# Mutating a minibinder against catechol 2,3-dioxygenase

The target is catechol 2,3-dioxygenase from Actinomycetes.

Target sequence: METTTVTDRPAGPDAPPGATSAPPTGGDTSAVRVKGFDHLVLNVSDVERALDFYCGVLGLAPVRVDRWRAGKVPFPSVRVSPETIIDLVRRDRGESNVDHFCLVVEPLDWQRVVEAGVFTVLDGPVGRFGARGSATSLYVRDPDGNSVELRWYPQDAA

Starting binder sequence: MTIWEFFDEAGRLMQAFSVAYFEGRDELRRRGASEEEQRALFRFYNRMMSFFERLDELEIRLEELQ

Predicted complex (target, then binder):
């Protein structure tokens, strides 16, 4: 565990040696390191028809479909890989094809990331279900206004 | 009401809430709601869904005890 905190760090002179012409990288601005793709939230007009396509035609494994049909979860998903699912949410497609997508990042301190002000934060940190179960997510806006979810899983923390 | 009936009702309420959120969000967007108003609704939605997700996890654990 890295123990560096604001309270434990000496004032600015501890900047990496030789960081003159290049911006600091990997330190204060790289708290977020993407390592994978977690999920895409796809808008579909008919969830059962979508399941016929993704599971029946493409052979993807169902995720929470039985629980969704039983009214236990808000929408089902299909599995792309052990690390990645596609959520199928019923909505009129004409407004948007995709609600958002989620990237997995290396474990970090979300409070520091939010306080740094690097992102336009839509929400978070907040616990939500994803491809590998529950994890803490931060939702941000990209330069074109897309909603992007960033998360890391407790099981990835060292 | 049994504990299983409780979870059935909680699921029904959760699905109704989720549908209402997406419809309400679409309505807010069509009316030109500010970015801040949309974020406030989204933050509320996320906390509610997090709570319902924890309830689903509890139900699964209780099912495993049977």
């Amino acid at each position: 565990m890295e123990t560096t905190t604001v309270t434990d760090r000496p004032a600015g002179p501890d900047a990496p040696p030789g960081a003159t012409s290049a911006p600091p990288t990997g330190g204060d601005t790289s708290a977020v390191r993407v390592k994978g793709f977690d999920h895409l939230v796809l808008n579909v007009s008919d969830v059962e028809r979508a399941l016929d396509f993704y599971c029946g035609v493409l052979g993807l494994a169902p995720v929470r479909v039985d629980r969704w049909r039983a009214g236990k979860v808000p929408f089902p998903s299909v599995r792309v890989s052990p690390e990645t699912i596609i959520d199928l949410v019923r909505r009129d497609r004409g407004e948007s094809n995709v609600d958002h997508f989620c990237l997995v990042v290396e474990p970090l301190d979300w409070q520091r990331v939010v306080e740094a002000g690097v992102f336009t934060v839509l929400d978070g940190p907040v616990g939500r279900f994803g491809a590998r179960g529950s994890a803490t997510s931060l939702y941000v806006r990209d330069p074109d206004g897309n909603s992007v979810e960033l998360r890391w899983y407790p099981q990835d923390a060292a | 009401m049994t504990i299983w009936e409780f979870f059935d009702e909680a699921g029904r309420l959760m699905q109704a809430f989720s549908v209402a959120y997406f419809e309400g969000r679409d309505e807010l967007r069509r009316r030109g709601a500010s970015e801040e108003e949309q974020r406030a609704l989204f933050r509320f939605y996320n906390r509610m869904m997090s709570f319902f997700e924890r309830l689903d996890e509890l139900e699964i654990r209780l099912e495993e005890l049977q």

All structures and binding outcomes here come from computation, not from experiment.

## Step 1: F7S/E35Q/R43F/N46V

The starting binder is the first reference. Its Phe7 grazes target Lys72, Glu35 forms a salt bridge with target Arg141, and Arg43 rests on target Asp123. Asn46 hydrogen-bonds to target Asp123 and Arg128 and lies against Val126.

This form is predicted to perform far worse than the reference, and no reliable pose emerges. Valine cannot make those hydrogen bonds, nor glutamine the salt bridge, so lost polar pairing may be responsible.

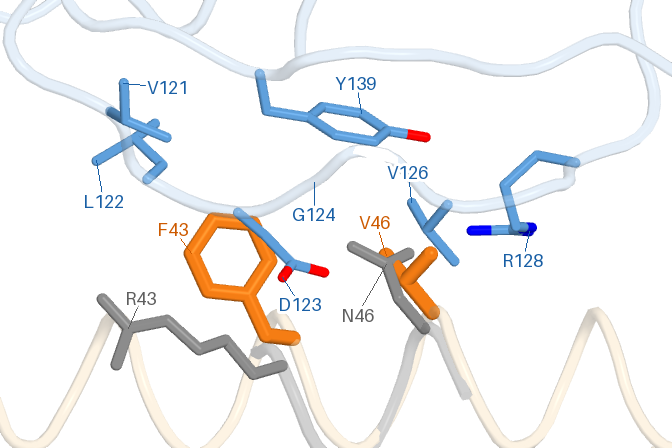
N46V and R43F on the reference pose near target Asp123, Val126 and Arg128, with old side chains gray, new ones orange and target residues blue. Here and below, any dashes link polar atoms that lie close in one sampled model; the text follows the consensus of the predictions, so the two can differ.

## Step 2: G11K/M14I/R25S/R47N

Binder Gly11 skims target Gly71, and Met14 packs against target Lys72, Val73 and Pro74. Arg25 pairs with target Asp99, though close to the like charge of Arg91, and Arg47 pairs with target Asp123.

Should the binder carry these mutations, its predicted affinity falls sharply. Its placement becomes uncertain, plausibly because two salt bridges disappear while a lysine arrives near target Lys72.

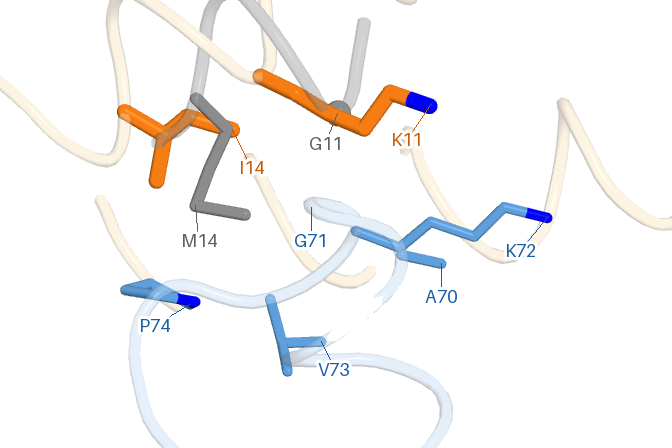
M14I and G11K beside target Gly71, Lys72, Val73 and Pro74.

## Step 3: N46H/E53D

Binder Asn46 links target Asp123 and Arg128. Glu53 lies against target Arg128 and Phe129, forming a salt bridge with the first and a hydrogen bond to the backbone of the second.

What follows for binding is a predicted impairment, with no dependable pose. Both positions stay polar, which suggests that side-chain shape or reach matters here.

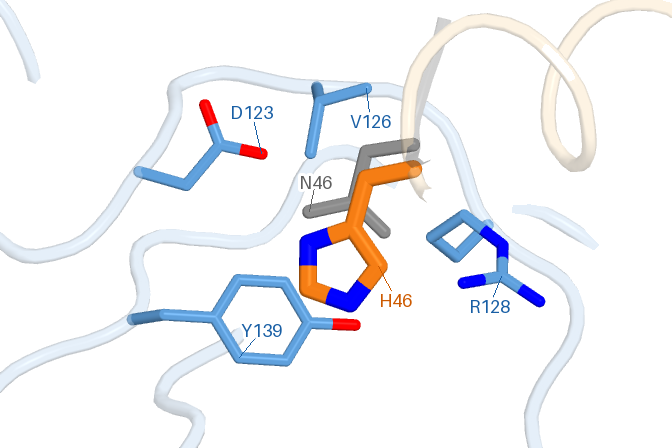
N46H with target Asp123, Val126, Arg128 and Tyr139.

## Step 4: S18F/F22L

Binder Ser18 makes only glancing contact with target Pro74, while Phe22 packs against target Val89 and Arg91.

S18F/F22L is predicted to favor binding and becomes the reference. Phe18 reaches target Pro74, Phe75 and Val89, and Leu22 keeps the Arg91 contact. The new ring probably covers a hydrophobic patch that serine leaves open, although the mutations are not tested separately.

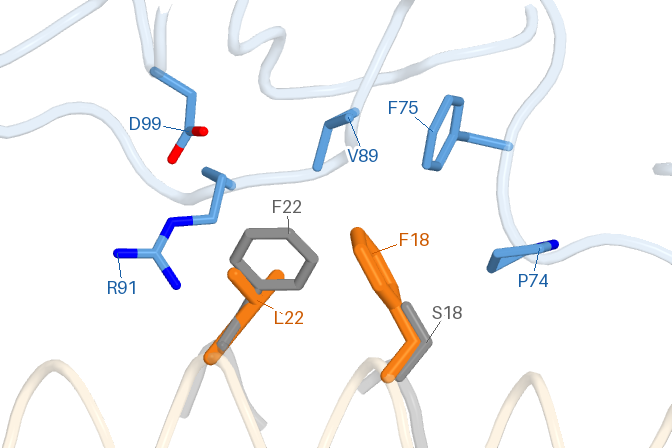
S18F and F22L among target Pro74, Phe75, Val89 and Arg91.

## Step 5: N46D/E57D

Binder Asn46 still bonds to target Asp123 and Arg128, and Glu57 hydrogen-bonds to target Ser134.

Engineered into the reference, these mutations loosen modelled binding. The pose shifts, Asp46 only brushes target Arg128, and Asp57 has no lasting partner. Aspartate lacks asparagine's hydrogen-bond donor and may be repelled by target Asp123.

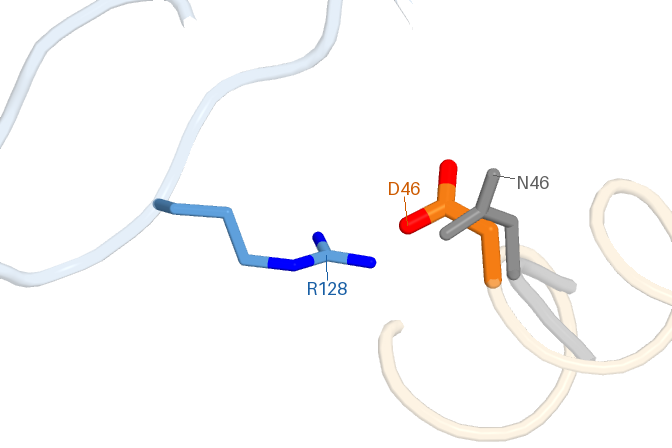
N46D near target Arg128, with the reference binder overlaid on the variant's pose.

## Step 6: E53F/E57K

Binder Glu53 engages target Arg128 and the Phe129 backbone, while Glu57 bonds to target Ser134.

Against the target, this form is expected to perform worse than the reference. The binder moves, and neither new residue holds a contact. A phenyl ring can replace neither the salt bridge nor the hydrogen bond of Glu53, a likely cost.

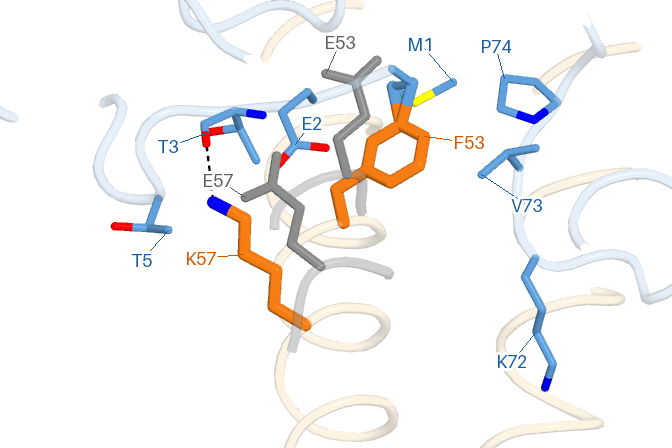
E53F and E57K, drawn with the target's N-terminal residues and Lys72, Val73 and Pro74.

## Step 7: R39H/F42E

Binder Arg39 touches target Leu122 and sits near the like-charged Arg141. Phe42 packs against target Leu122, Asp123 and Tyr139.

With these mutations, predicted affinity falls. His39 keeps the Leu122 contact, but Glu42 merely grazes target Asp123 and Ser147. Trading a ring for a carboxylate probably sacrifices packing and puts two acids together.

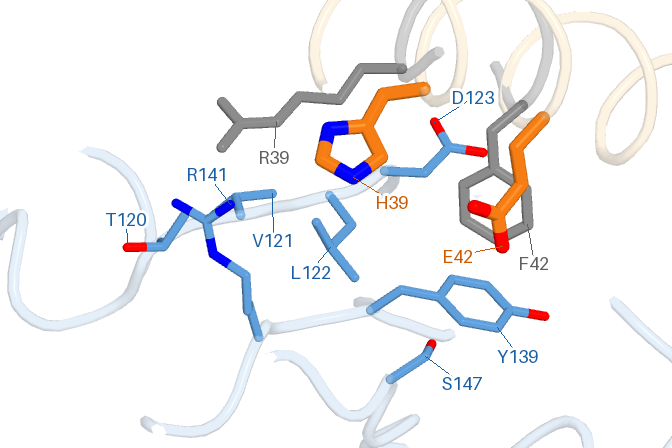
R39H and F42E near target Leu122, Asp123, Tyr139 and Arg141.

## Step 8: Q15R/A20G

Binder Gln15 contacts target Gly71 and Pro74 and hydrogen-bonds to the backbone of Val73. Ala20 has no steady partner.

The predicted result is enhanced binding, and both mutations join the reference. Arg15 retains only the Pro74 contact, and Gly20 makes none, so the contacts do not explain the gain.

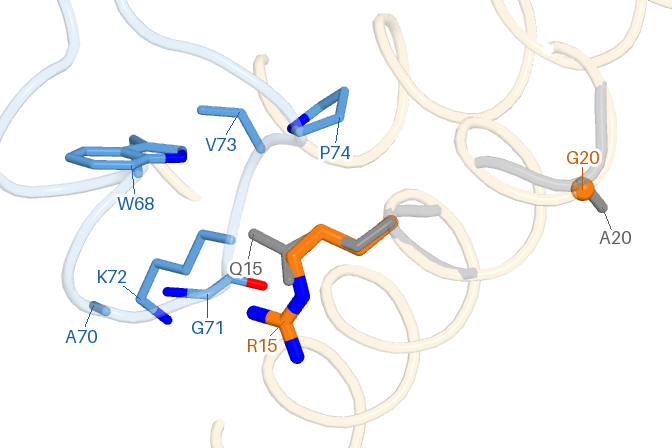
Q15R and A20G, drawn with target Gly71, Val73 and Pro74.

## Step 9: G11A/Y21F/M49A/I60E

Binder Gly11 lightly touches target Gly71 and Lys72, and Tyr21 has no regular contact. Met49 packs against target Arg128, and Ile60 against target Arg67.

The set is computed to be unfavorable for binding. Ala11 now packs against target Lys72 and Glu60 adds a salt bridge to Arg67, but Ala49 scarcely reaches Arg128. Losing methionine's long nonpolar chain may outweigh the additions.

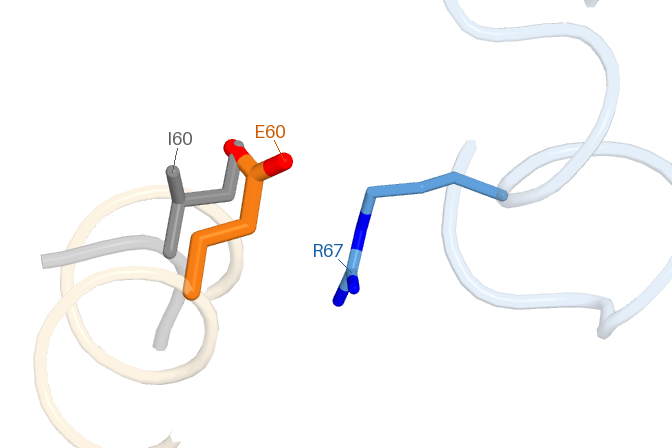
I60E beside target Arg67.

## Step 10: R15N/D56E/E57K/E63L

Binder Arg15 rests on target Pro74, and Glu57 now only brushes target Ser134. Asp56 and Glu63 both pair with target Arg67.

Introduced together, these mutations roughly preserve predicted binding, and the reference stays. Asn15 bonds to the backbone of target Gly71 and Glu56 pairs with both Arg64 and Arg67, while Lys57 and Leu63 lose touch with the target. Gains and losses may cancel. The tolerance of E57K here also points toward E53F as the costlier mutation in step 6.

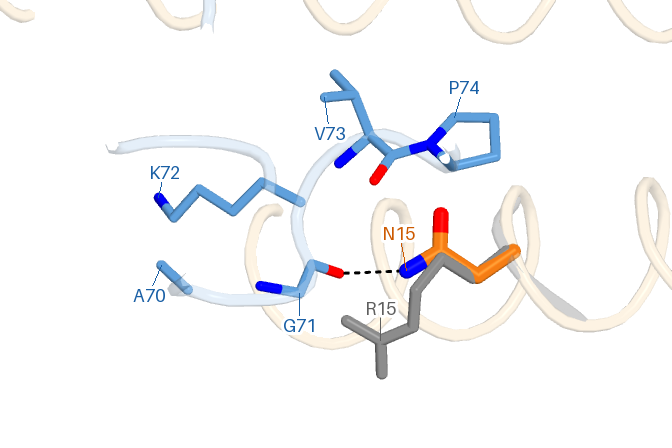
R15N beside target Gly71, Val73 and Pro74.

## Step 11: R12Q/R43N/N46E/R54V

Binder Arg12 skims target Gly71, and Arg54 has no steady contact. Arg43 rests on target Asp123, to which Asn46 hydrogen-bonds.

This form performs far worse than the reference in the prediction and finds no convincing pose. Removing a positive charge and adding a negative one beside target Asp123 is a plausible cause.

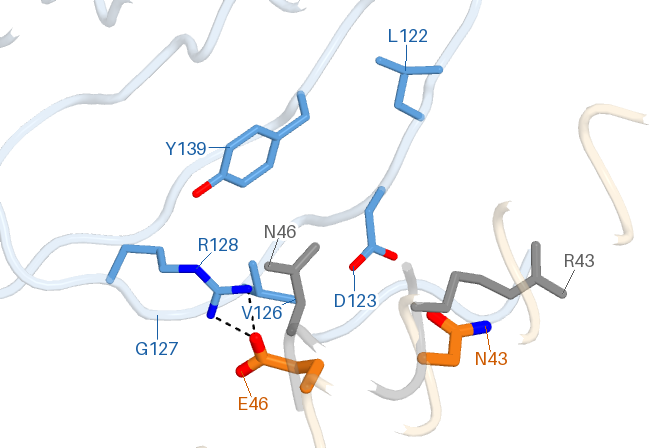
N46E and R43N near target Asp123, Val126 and Arg128.

## Step 12: N46M/R54Y

Binder Asn46 joins target Asp123 and Arg128, whereas Arg54 holds no target residue.

Should the binder carry N46M/R54Y, its expected affinity drops steeply, and no trustworthy pose remains. Valine, histidine, aspartate, glutamate and methionine at position 46 all appear in poorer variants, though never alone. The common loss is probably a compact amide that both donates and accepts hydrogen bonds.

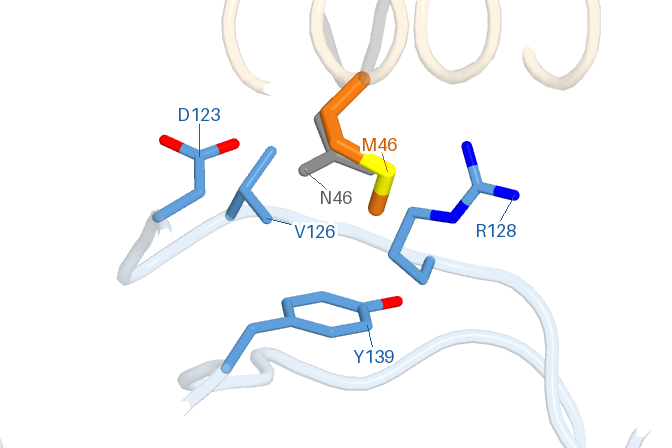
N46M with target Asp123, Val126, Arg128 and Tyr139.

## Step 13: L22F/E35H

Binder Leu22 packs against target Arg91, and Glu35 forms a salt bridge with target Arg141.

The modelled consequence is impaired binding. Phe22 makes the same contact as leucine, while His35 has no stable partner. The missing salt bridge is the more evident explanation, though the larger ring may contribute.

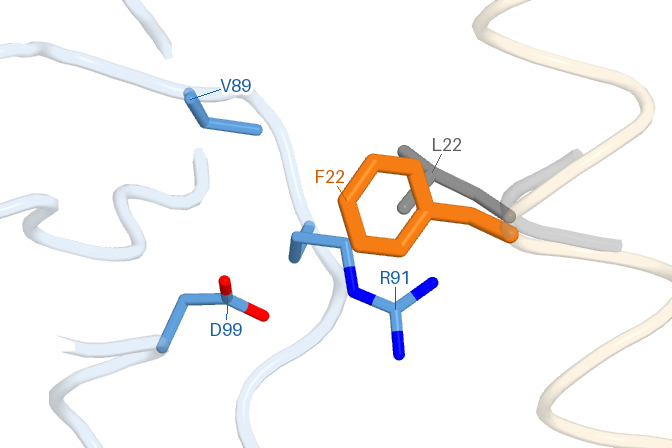
L22F near target Val89, Arg91 and Asp99.

## Step 14: F42L/S50P

Binder Phe42 spans target Leu122, Asp123 and Tyr139, and Ser50 hydrogen-bonds to the backbone of target Gly127.

F42L/S50P is predicted to be unfavorable. Leu42 keeps the Leu122 and Asp123 contacts but misses Tyr139, and Pro50 exchanges the hydrogen bond for packing against target Arg128. Proline may also distort the binder's second helix.

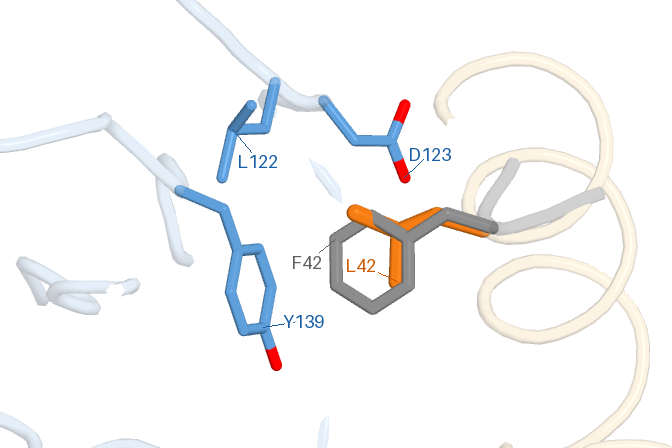
F42L with target Leu122, Asp123 and Tyr139.

## Step 15: R39K/F42R/D56L/E63A

Binder Arg39 lies near target Arg141, and Phe42 covers target Leu122, Asp123 and Tyr139. Asp56 and Glu63 pair with target Arg67.

Built into the reference, these mutations greatly loosen predicted binding and leave the pose unresolved. Losing the aromatic ring together with two acidic partners of Arg67 probably weakens separate parts of the interface at once.

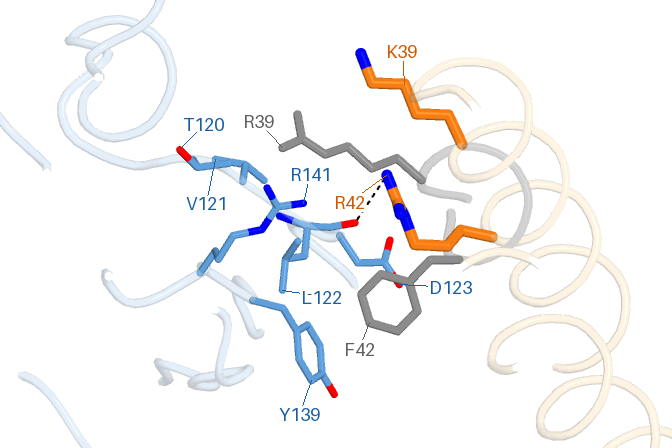
F42R and R39K near target Leu122, Asp123, Tyr139 and Arg141.

## Step 16: M14W/L41Y/E59D/R61E

Binder Met14 now contacts only target Pro74. Glu59 pairs with target Arg67 and Lys72 and also packs against the lysine. Leu41 and Arg61 have no steady contacts.

This form is predicted to outperform the reference and replaces it. Trp14 covers target Val73 and Pro74, Asp59 keeps both salt bridges, and binder Glu63 gains one with Lys72. Tyr41 and Glu61 remain uninvolved. Broader packing and the extra ion pair are likely contributors, but no mutation is isolated.

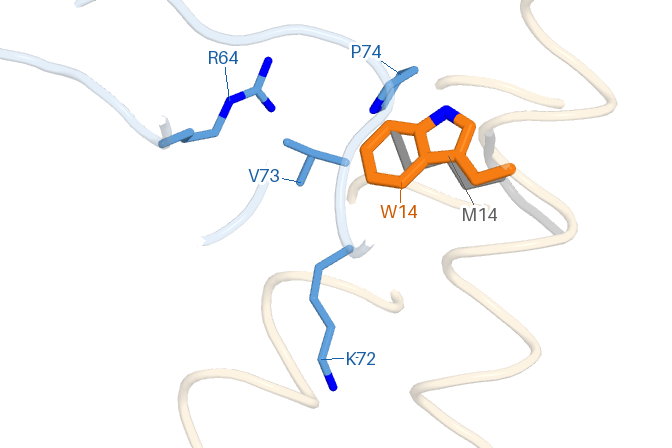
M14W beside target Lys72, Val73 and Pro74.

## Step 17: A16R/Y41F/M49A/D59E

Binder Ala16 and Tyr41 lack steady contacts. Met49 rests on target Arg128, and Asp59 pairs with target Arg67 and Lys72.

With this set, computed affinity falls. Ala49 still touches Arg128 and Glu59 keeps both salt bridges, but binder Trp14 loses target Val73 and binder Glu63 loses target Lys72. Those losses may matter, as may the smaller side chain at 49, shared with step 9.

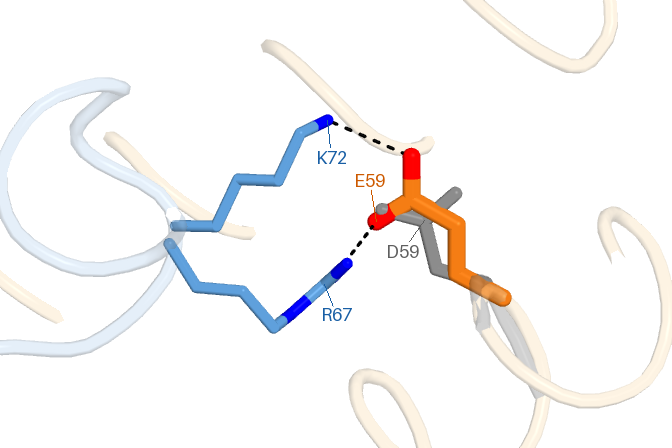
D59E with target Arg67 and Lys72.

## The final design

The best design comes from step 16 and carries M14W/Q15R/S18F/A20G/F22L/L41Y/E59D/R61E. It is predicted to bind far better than the starting binder, with a confidently modelled interface.

Final sequence: MTIWEFFDEAGRLWRAFFVGYLEGRDELRRRGASEEEQRAYFRFYNRMMSFFERLDELDIELEELQ

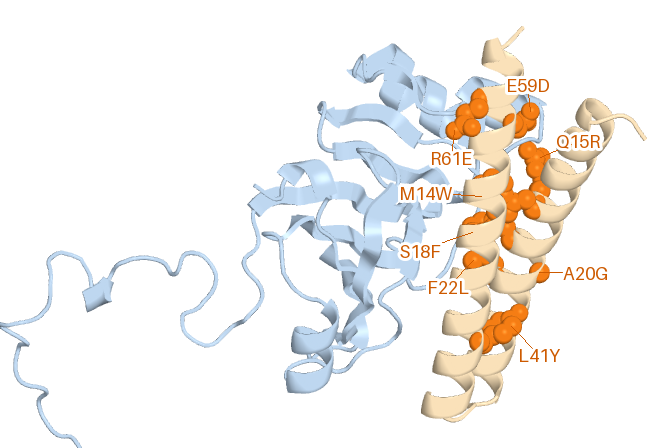
The final complex, with the target pale blue, the binder pale orange and side chains that differ from the start as orange spheres.

## What the target wants from a binder

Because mutations come in groups, these preferences are inferences. On the binder's first helix, the predictions favor large aromatics at 14 and 18, covering target Val73, Pro74, Phe75 and Val89, with Leu22 against Arg91.

On the second helix, they favor Phe42 over target Leu122 and Tyr139, and above all Asn46 between target Asp123 and Arg128. Binder Met49, Ser50 and Glu53 support this region with nonpolar packing, backbone hydrogen bonds and a salt bridge along target Gly127 to Phe129.

The favored designs also match charges. Binder acids at 8, 56, 59 and 63 face target Arg67 and Lys72, Glu35 meets target Arg141, and Arg25 and Arg47 meet target Asp99 and Asp123. Position 57 appears more forgiving.

The predictions argue against replacing Asn46 or Glu53, shrinking or charging position 42, trimming Met49, placing proline at 50 and removing several salt bridges at once.